Recognition of a DUF2283 domain by a nanobody

An exposed β-strand poses a double problem for a binder. Its backbone amides and carbonyls need partners in the proper geometry, while the side chains around it need a surface of complementary shape and polarity. In the target considered here, a DUF2283 domain-containing protein from Nitrososphaerota, such a strand lies beside a helix that carries both acidic and aromatic groups. The binder is a nanobody (VHH).

Target sequence: MSDDVTSDDSVLVETEDFESWYDGEVVGIEFLADGVTKVINKEDFRDFCKFVSQTENEFIQAEDEDDGEED

Starting nanobody: QVQLVESGGGMVQPGGSLRLSCAASGFTFSDYYMSWVRRAPGKGPEWVSDIDPGGDDIWYADSVKGRFTISRDNAKNTLYLQMNSLKPEDTALYYCARLEFDGYWTTVHWGQGTQVTVSS

Co-folded model of the target and the binder:
């Protein structure tokens, strides 16, 4: 049922507005409303994902400090 | 608004020839790397050929070398792909693509594609 790693352009994730794929070397992210694809090598993509995760954590921290709600 | 419109596809017998065109608008065509990319049924994108803004530096995938020729006419804002000695494995939807290199990321704008079918 699942595609084998030999597929050059397997779709990874689909949402209403985005689609991603991976061909074994690069990750592509399609911005469906704009008809634009952003392509990045897999190592840099991993670093970008770490950055995004850290950004989300800092955002959550900032919301928790709103109105002095600290534990 | 970037627009890329491909044309010239069709059905052809093995060994035949087709010439694809891509009309570009909404940007300064002569400033950009351009590509032909194809997608066969059930397959992901395969990069066929790239050409630099001036038309001096050209790349071809091994599968098409000697058979396909990319060119551009910057005065007409048009990209071309001359395809000779066509084979059934060349059957695909062919896209014109504008490339923009931004360090880590490459931004790709696609056309709608033109179908090429090589039937025996």

All structures and effects on binding described here come from computation, and none is measured. Numbering is sequential along each chain and follows no antibody scheme. Residues cited from 99 upward belong to the nanobody, and those below 50 to the target.

In the starting model, the nanobody's third hypervariable loop, CDR3, runs along the target strand. The backbones of Thr106 and Val108 pair with those of target Val39 and Thr37, and neighboring side chains reach over the strand and toward the helix. Each variant is made from, and compared with, the best design so far, called the incumbent.

Variant 1. T107N replaces a threonine that lies against target Lys38 and hydrogen-bonds to it. The mutation is predicted to be deleterious and is dropped. The variant cannot be placed reliably on the target, so its contacts are unknown. Asparagine can also form hydrogen bonds, which suggests that threonine's compact, branched shape matters as well as its polarity.

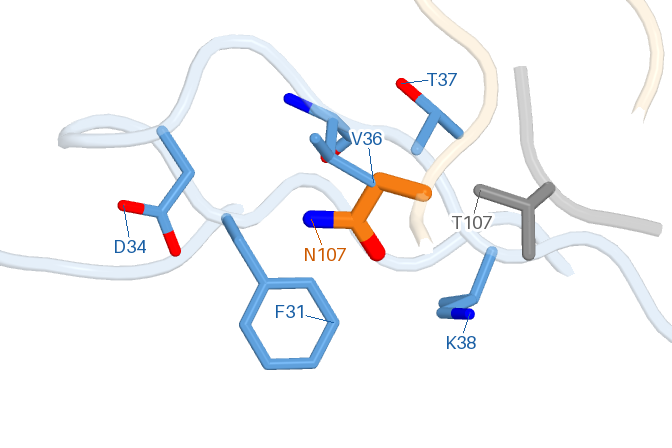
T107N is overlaid on the incumbent's pose, with the old side chain gray, the new one orange, and target residues including Val36, Thr37 and Lys38 blue. The close-ups each come from a single predicted structure, whose polar contacts are dashed; some don't hold up in repeat predictions, and the text doesn't count them.

Variant 2. Y104R, T106L and V108T alter the tyrosine resting on target Ile40 and Asp44, along with the residues whose backbones pair with Val39 and Thr37. Computed binding goes down, and the incumbent stays. No dependable binding geometry emerges. Losing an aromatic face at 104 or adding polarity at 108 could each carry a cost, but the effects cannot be separated.

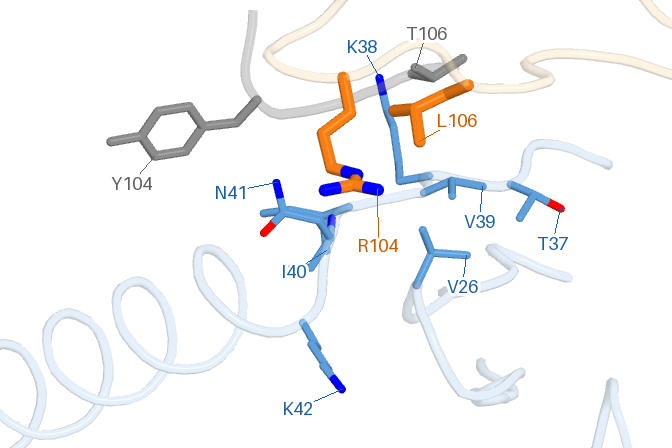
Y104R and T106L are superimposed on the incumbent's pose beside target Lys38, Val39 and Ile40.

Variant 3. D102G, Y104V and T107A shorten an aspartate that only grazes target Lys38, the tyrosine over Ile40 and Asp44, and the threonine bonded to Lys38. The combination ranks lower and is set aside. Its placement is uncertain. Alanine has no hydroxyl to offer the lysine, although the smaller residue at 104 or a more flexible loop could also be responsible.

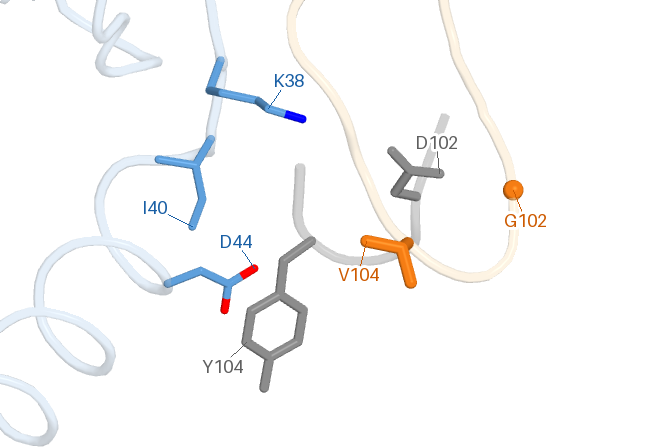
Y104V and D102G are laid onto the incumbent's pose near target Lys38, Ile40 and Asp44.

Variant 4. V108L enlarges a residue that meets target Thr37 through its backbone. The mutation is predicted to be neutral, so valine remains. Leucine preserves the backbone hydrogen bond, and the nanobody shifts on the target. The extra carbon finds no new packing, which may be why it brings no gain.

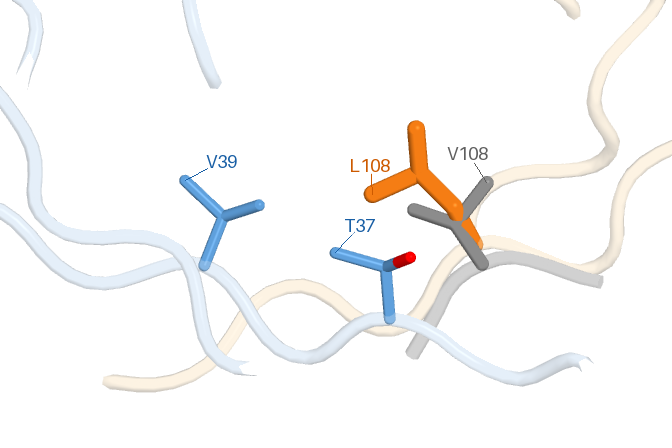
V108L is shown with target Thr37 and Val39.

Variant 5. L99S, Y104S and V108M change a leucine with no persistent target contact, the tyrosine against Ile40 and Asp44, and the valine paired with Thr37. Computed binding is essentially unchanged, and the mutations are not retained. Ser99 makes no lasting contact, and Met108 keeps the backbone bond. Ser104 still touches target Ile40 and Asp44 and adds a hydrogen bond to the aspartate, so a polar contact may offset the lost ring.

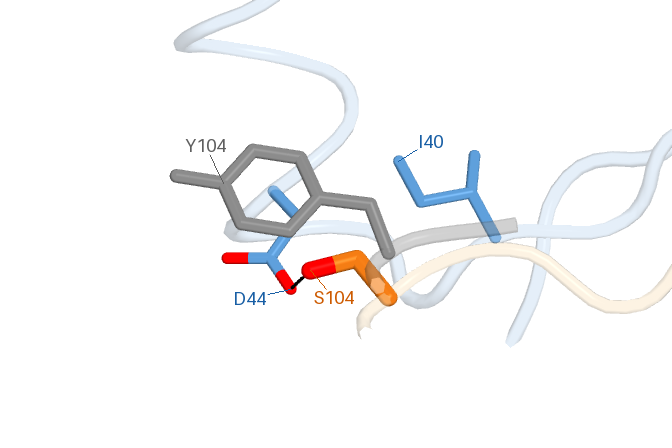
Y104S appears beside target Ile40 and Asp44.

Variant 6. T107R puts arginine in place of the threonine that contacts and hydrogen-bonds to target Lys38. The calculation disfavors it, and threonine stays. The model does not settle on an arrangement, but a long cationic side chain is plausibly a poor neighbor for lysine.

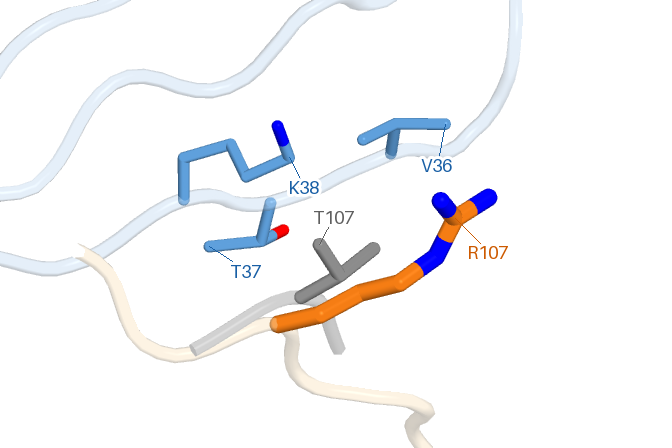
T107R is shown near target Val36, Thr37 and Lys38.

Variant 7. V108I adds a carbon to the valine whose backbone bonds to target Thr37. The modelled interaction gets much stronger, and this variant becomes the incumbent. Ile108 keeps the backbone bond and now also presses against Thr37, while nanobody Tyr104 gains a hydrogen bond to the backbone of target Asp44. Unlike leucine and methionine, isoleucine retains valine's branch at the β-carbon, which favors an extended backbone. It probably supports strand pairing while reaching far enough to add packing.

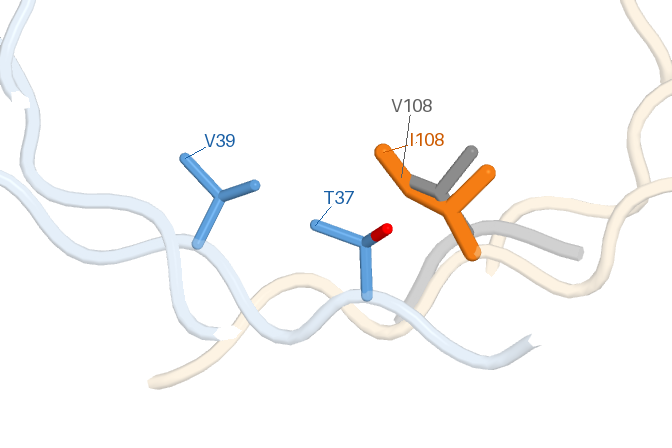
V108I is shown with target Thr37 and Val39.

Variant 8. Y104V, W105R and H109Q each remove an aromatic ring. Tyr104 contacts target Ile40 and Asp44, His109 leans on Val36, and Trp105 nestles among Ile29, Lys38, Val39, Ile40 and Phe48. The variant ranks far lower and is discarded. No trustworthy complex results. Placing a charge in the tryptophan's largely nonpolar surroundings is a likely cause, though it is not tested alone.

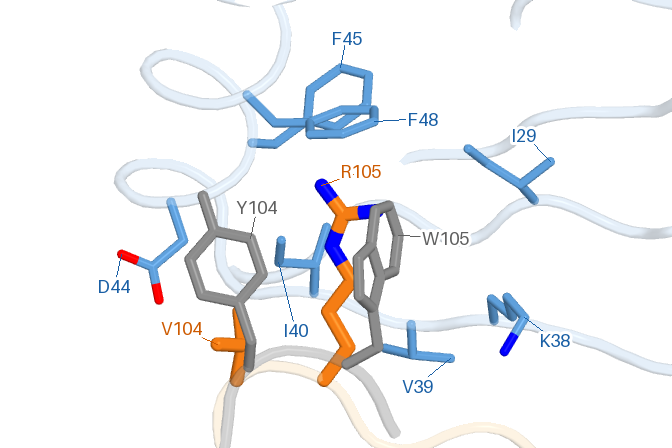
W105R and Y104V are overlaid on the incumbent's pose among target Ile29, Ile40, Asp44 and Phe48.

Variant 9. T106S removes a methyl group from the residue whose backbone pairs with target Val39. Computed binding falls sharply, and the incumbent is unchanged. Ser106 makes the same backbone bond, so the contacts do not explain the loss. One possibility is that so small a side chain leaves the loop too free to depart from its extended shape.

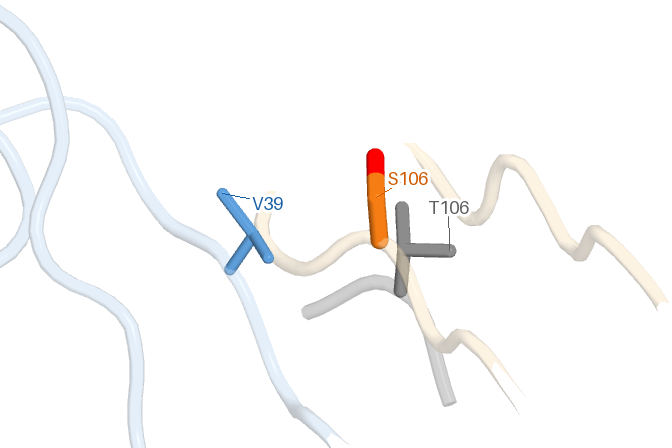
T106S is drawn next to target Val39.

Variant 10. F101S, Y104W and T106F replace a phenylalanine with no consistent target contact, the tyrosine that touches Ile40 and bonds to the Asp44 backbone, and the threonine paired with Val39. The set is predicted to be beneficial, and all three mutations join Ile108 in the new incumbent. Trp104 gives up the hydrogen bond but spreads beyond target Ile40 and Asp44 to Asp47 and Phe48. Phe106 keeps the backbone pairing, and Ser101 has no regular partner on the target. Broader coverage of the helix is a reasonable explanation, but no single mutation can be credited.

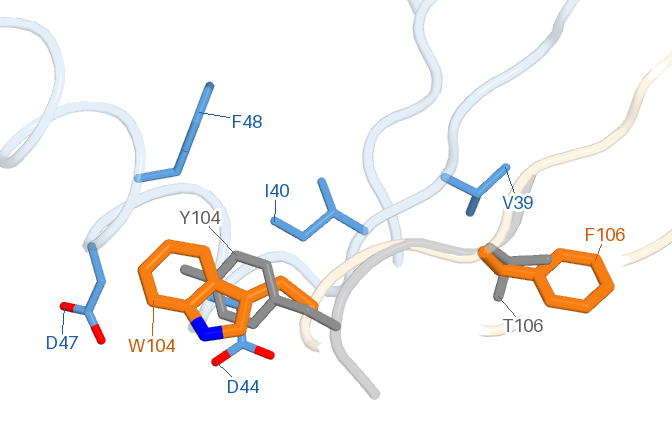
Y104W and T106F are shown with target Val39, Ile40, Asp44, Asp47 and Phe48.

Variant 11. W105Y exchanges the indole lying among target Ile29, Phe48 and strand residues Lys38 to Ile40 for a phenol. The calculation strongly disfavors the exchange, so tryptophan is kept. The bound geometry becomes uncertain. Aromatic character alone seems insufficient, perhaps because tyrosine covers less of this patch and brings a hydroxyl into nonpolar surroundings.

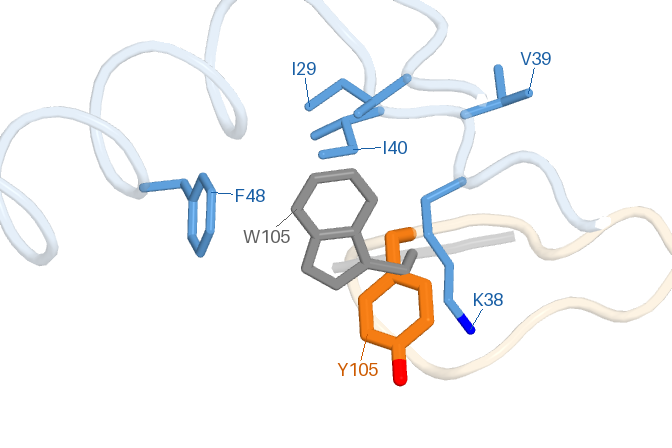
W105Y appears among target Ile29, Lys38, Val39, Ile40 and Phe48.

Variant 12. T107R, now made in the incumbent carrying Trp104, Phe106 and Ile108, replaces the threonine that still lies against and bonds to target Lys38. The modelled interaction gets much weaker, and the mutation is rejected. As in variant 6, no reliable placement is found. The changes on either side apparently do not relieve the suspected mismatch of size and charge.

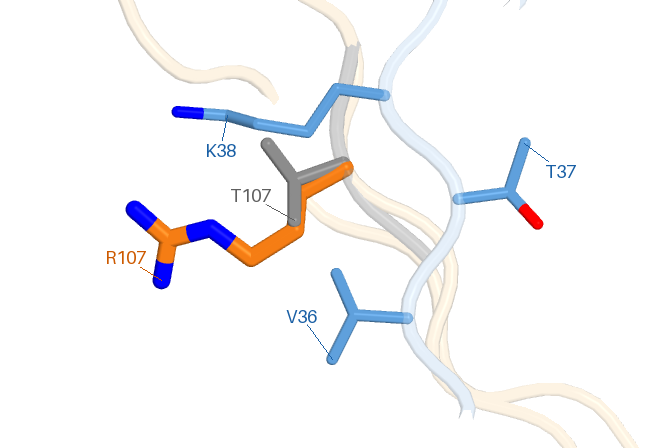
T107R is drawn beside target Val36, Thr37 and Lys38.

Variant 13. W105Y, F106Y and T107S alter the tryptophan over target Ile29 and Phe48, the phenylalanine paired with Val39, and the threonine bonded to Lys38. Together they are predicted to be strongly deleterious, and none is carried forward. The new contacts cannot be assigned. Since W105Y alone produces a large loss, the result says little about the other two mutations.

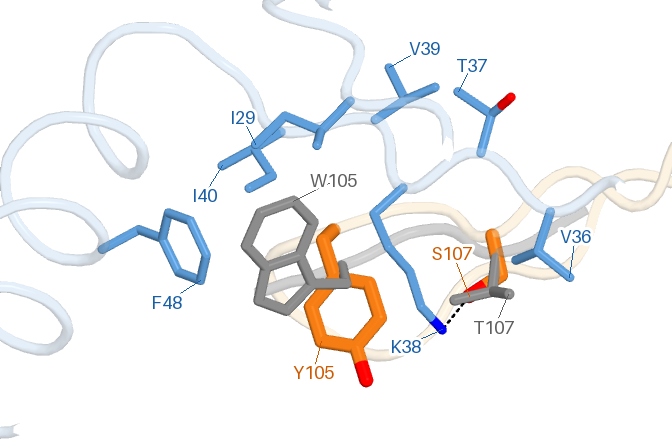
W105Y and T107S are shown with target residues including Ile29, Lys38, Ile40 and Phe48.

Variant 14. W104F, W105V and T107D replace the tryptophan along the target helix, the tryptophan reaching Ile29 and Phe48, and the threonine at Lys38. Computed binding drops steeply, and the incumbent stands. The model offers no credible arrangement. Aspartate might in principle pair with the lysine, but any such attraction fails to rescue a variant that has lost both indoles.

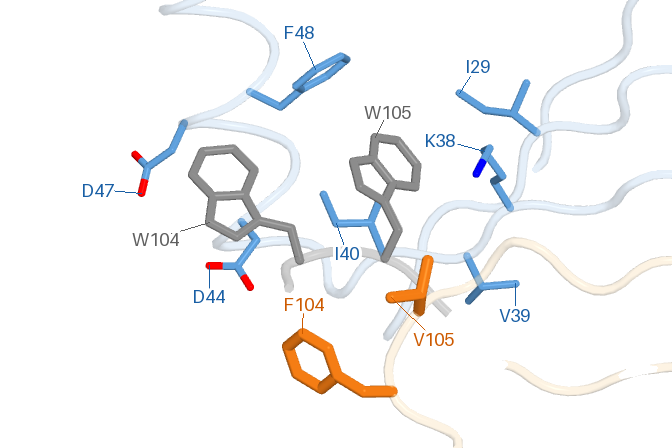
W104F and W105V are superimposed on the incumbent's pose near target Ile29, Ile40, Asp44, Asp47 and Phe48.

Variant 15. I108R changes the isoleucine that both pairs with and rests against target Thr37. This variant ranks far below the incumbent and is not kept. Its position on the target is unresolved. Arginine is charged, flexible and unbranched at the β-carbon, so it probably supplies neither the compact packing nor the backbone preference of isoleucine.

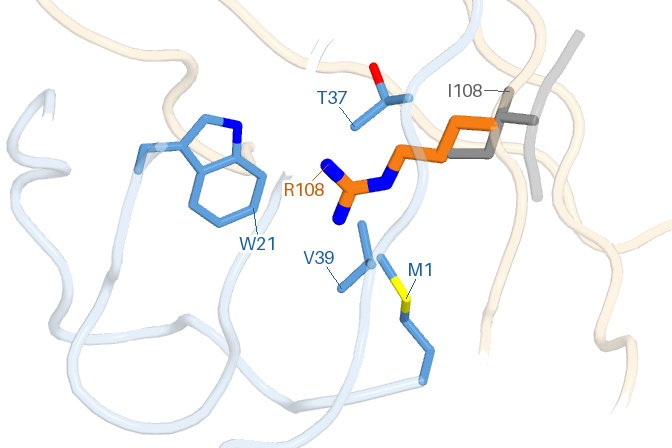
I108R is shown with target Met1, Trp21, Thr37 and Val39.

Variant 16. W104F, T107S and I108Y alter the nanobody's contacts with the target helix, Lys38 and Thr37, respectively. The set is heavily disfavored by the calculation, and the incumbent remains. No well-defined complex is obtained. A smaller ring at 104 and the loss of β-branching at 107 and 108 may all contribute, but their shares are unknown.

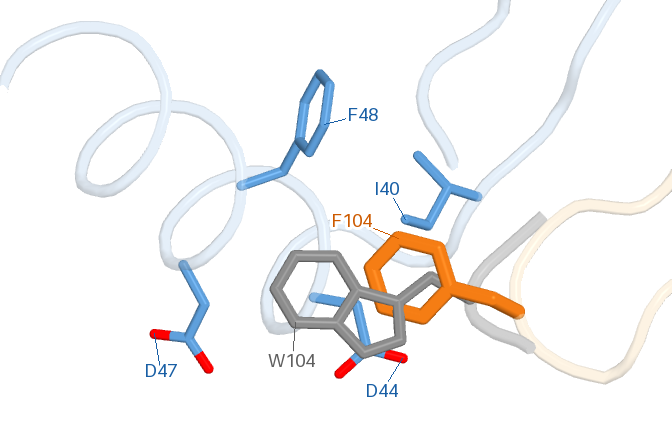
W104F appears beside target Ile40, Asp44, Asp47 and Phe48.

The best design overall is variant 10, which carries F101S, Y104W, T106F and V108I. Its predicted binding is far better than that of the starting nanobody, although the interface is modelled with only moderate confidence.

Final nanobody: QVQLVESGGGMVQPGGSLRLSCAASGFTFSDYYMSWVRRAPGKGPEWVSDIDPGGDDIWYADSVKGRFTISRDNAKNTLYLQMNSLKPEDTALYYCARLESDGWWFTIHWGQGTQVTVSS

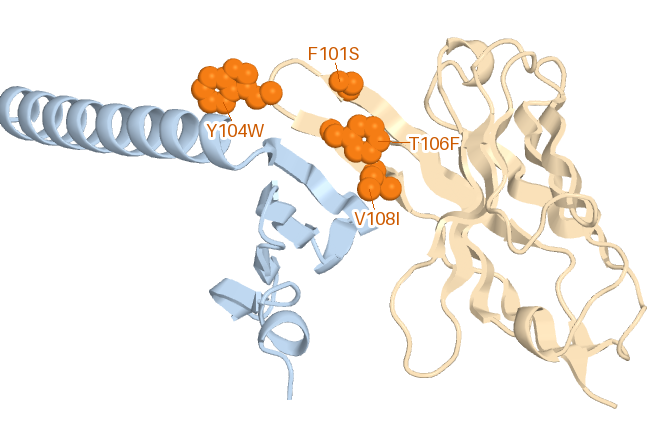
The final complex is shown with the target pale blue, the nanobody pale orange, and the side chains that differ from the start as orange spheres.

For this target, the predictions favor an extended CDR3 whose backbone pairs with target Val39 at position 106 and with Thr37 at 108. Isoleucine is the preferred residue at 108, probably because it combines β-branching with nonpolar reach. Position 106 accepts threonine or, alongside the other mutations of variant 10, phenylalanine. His109 and framework Trp110 continue the modelled interface over target Gly35 to Thr37, though neither is varied on its own.

The calculations also favor tryptophan at 105, against the nonpolar patch of target Ile29, Ile40 and Phe48, and threonine at 107 as a compact hydrogen-bonding partner for Lys38. Every variant that changes either residue ranks lower. Position 104 appears more tolerant, with the best design using tryptophan to cover the helix. The predictions argue against arginine at 107 or 108, despite the target's overall acidity, and against the seemingly mild substitutions of tyrosine at 105, serine at 106 and asparagine at 107.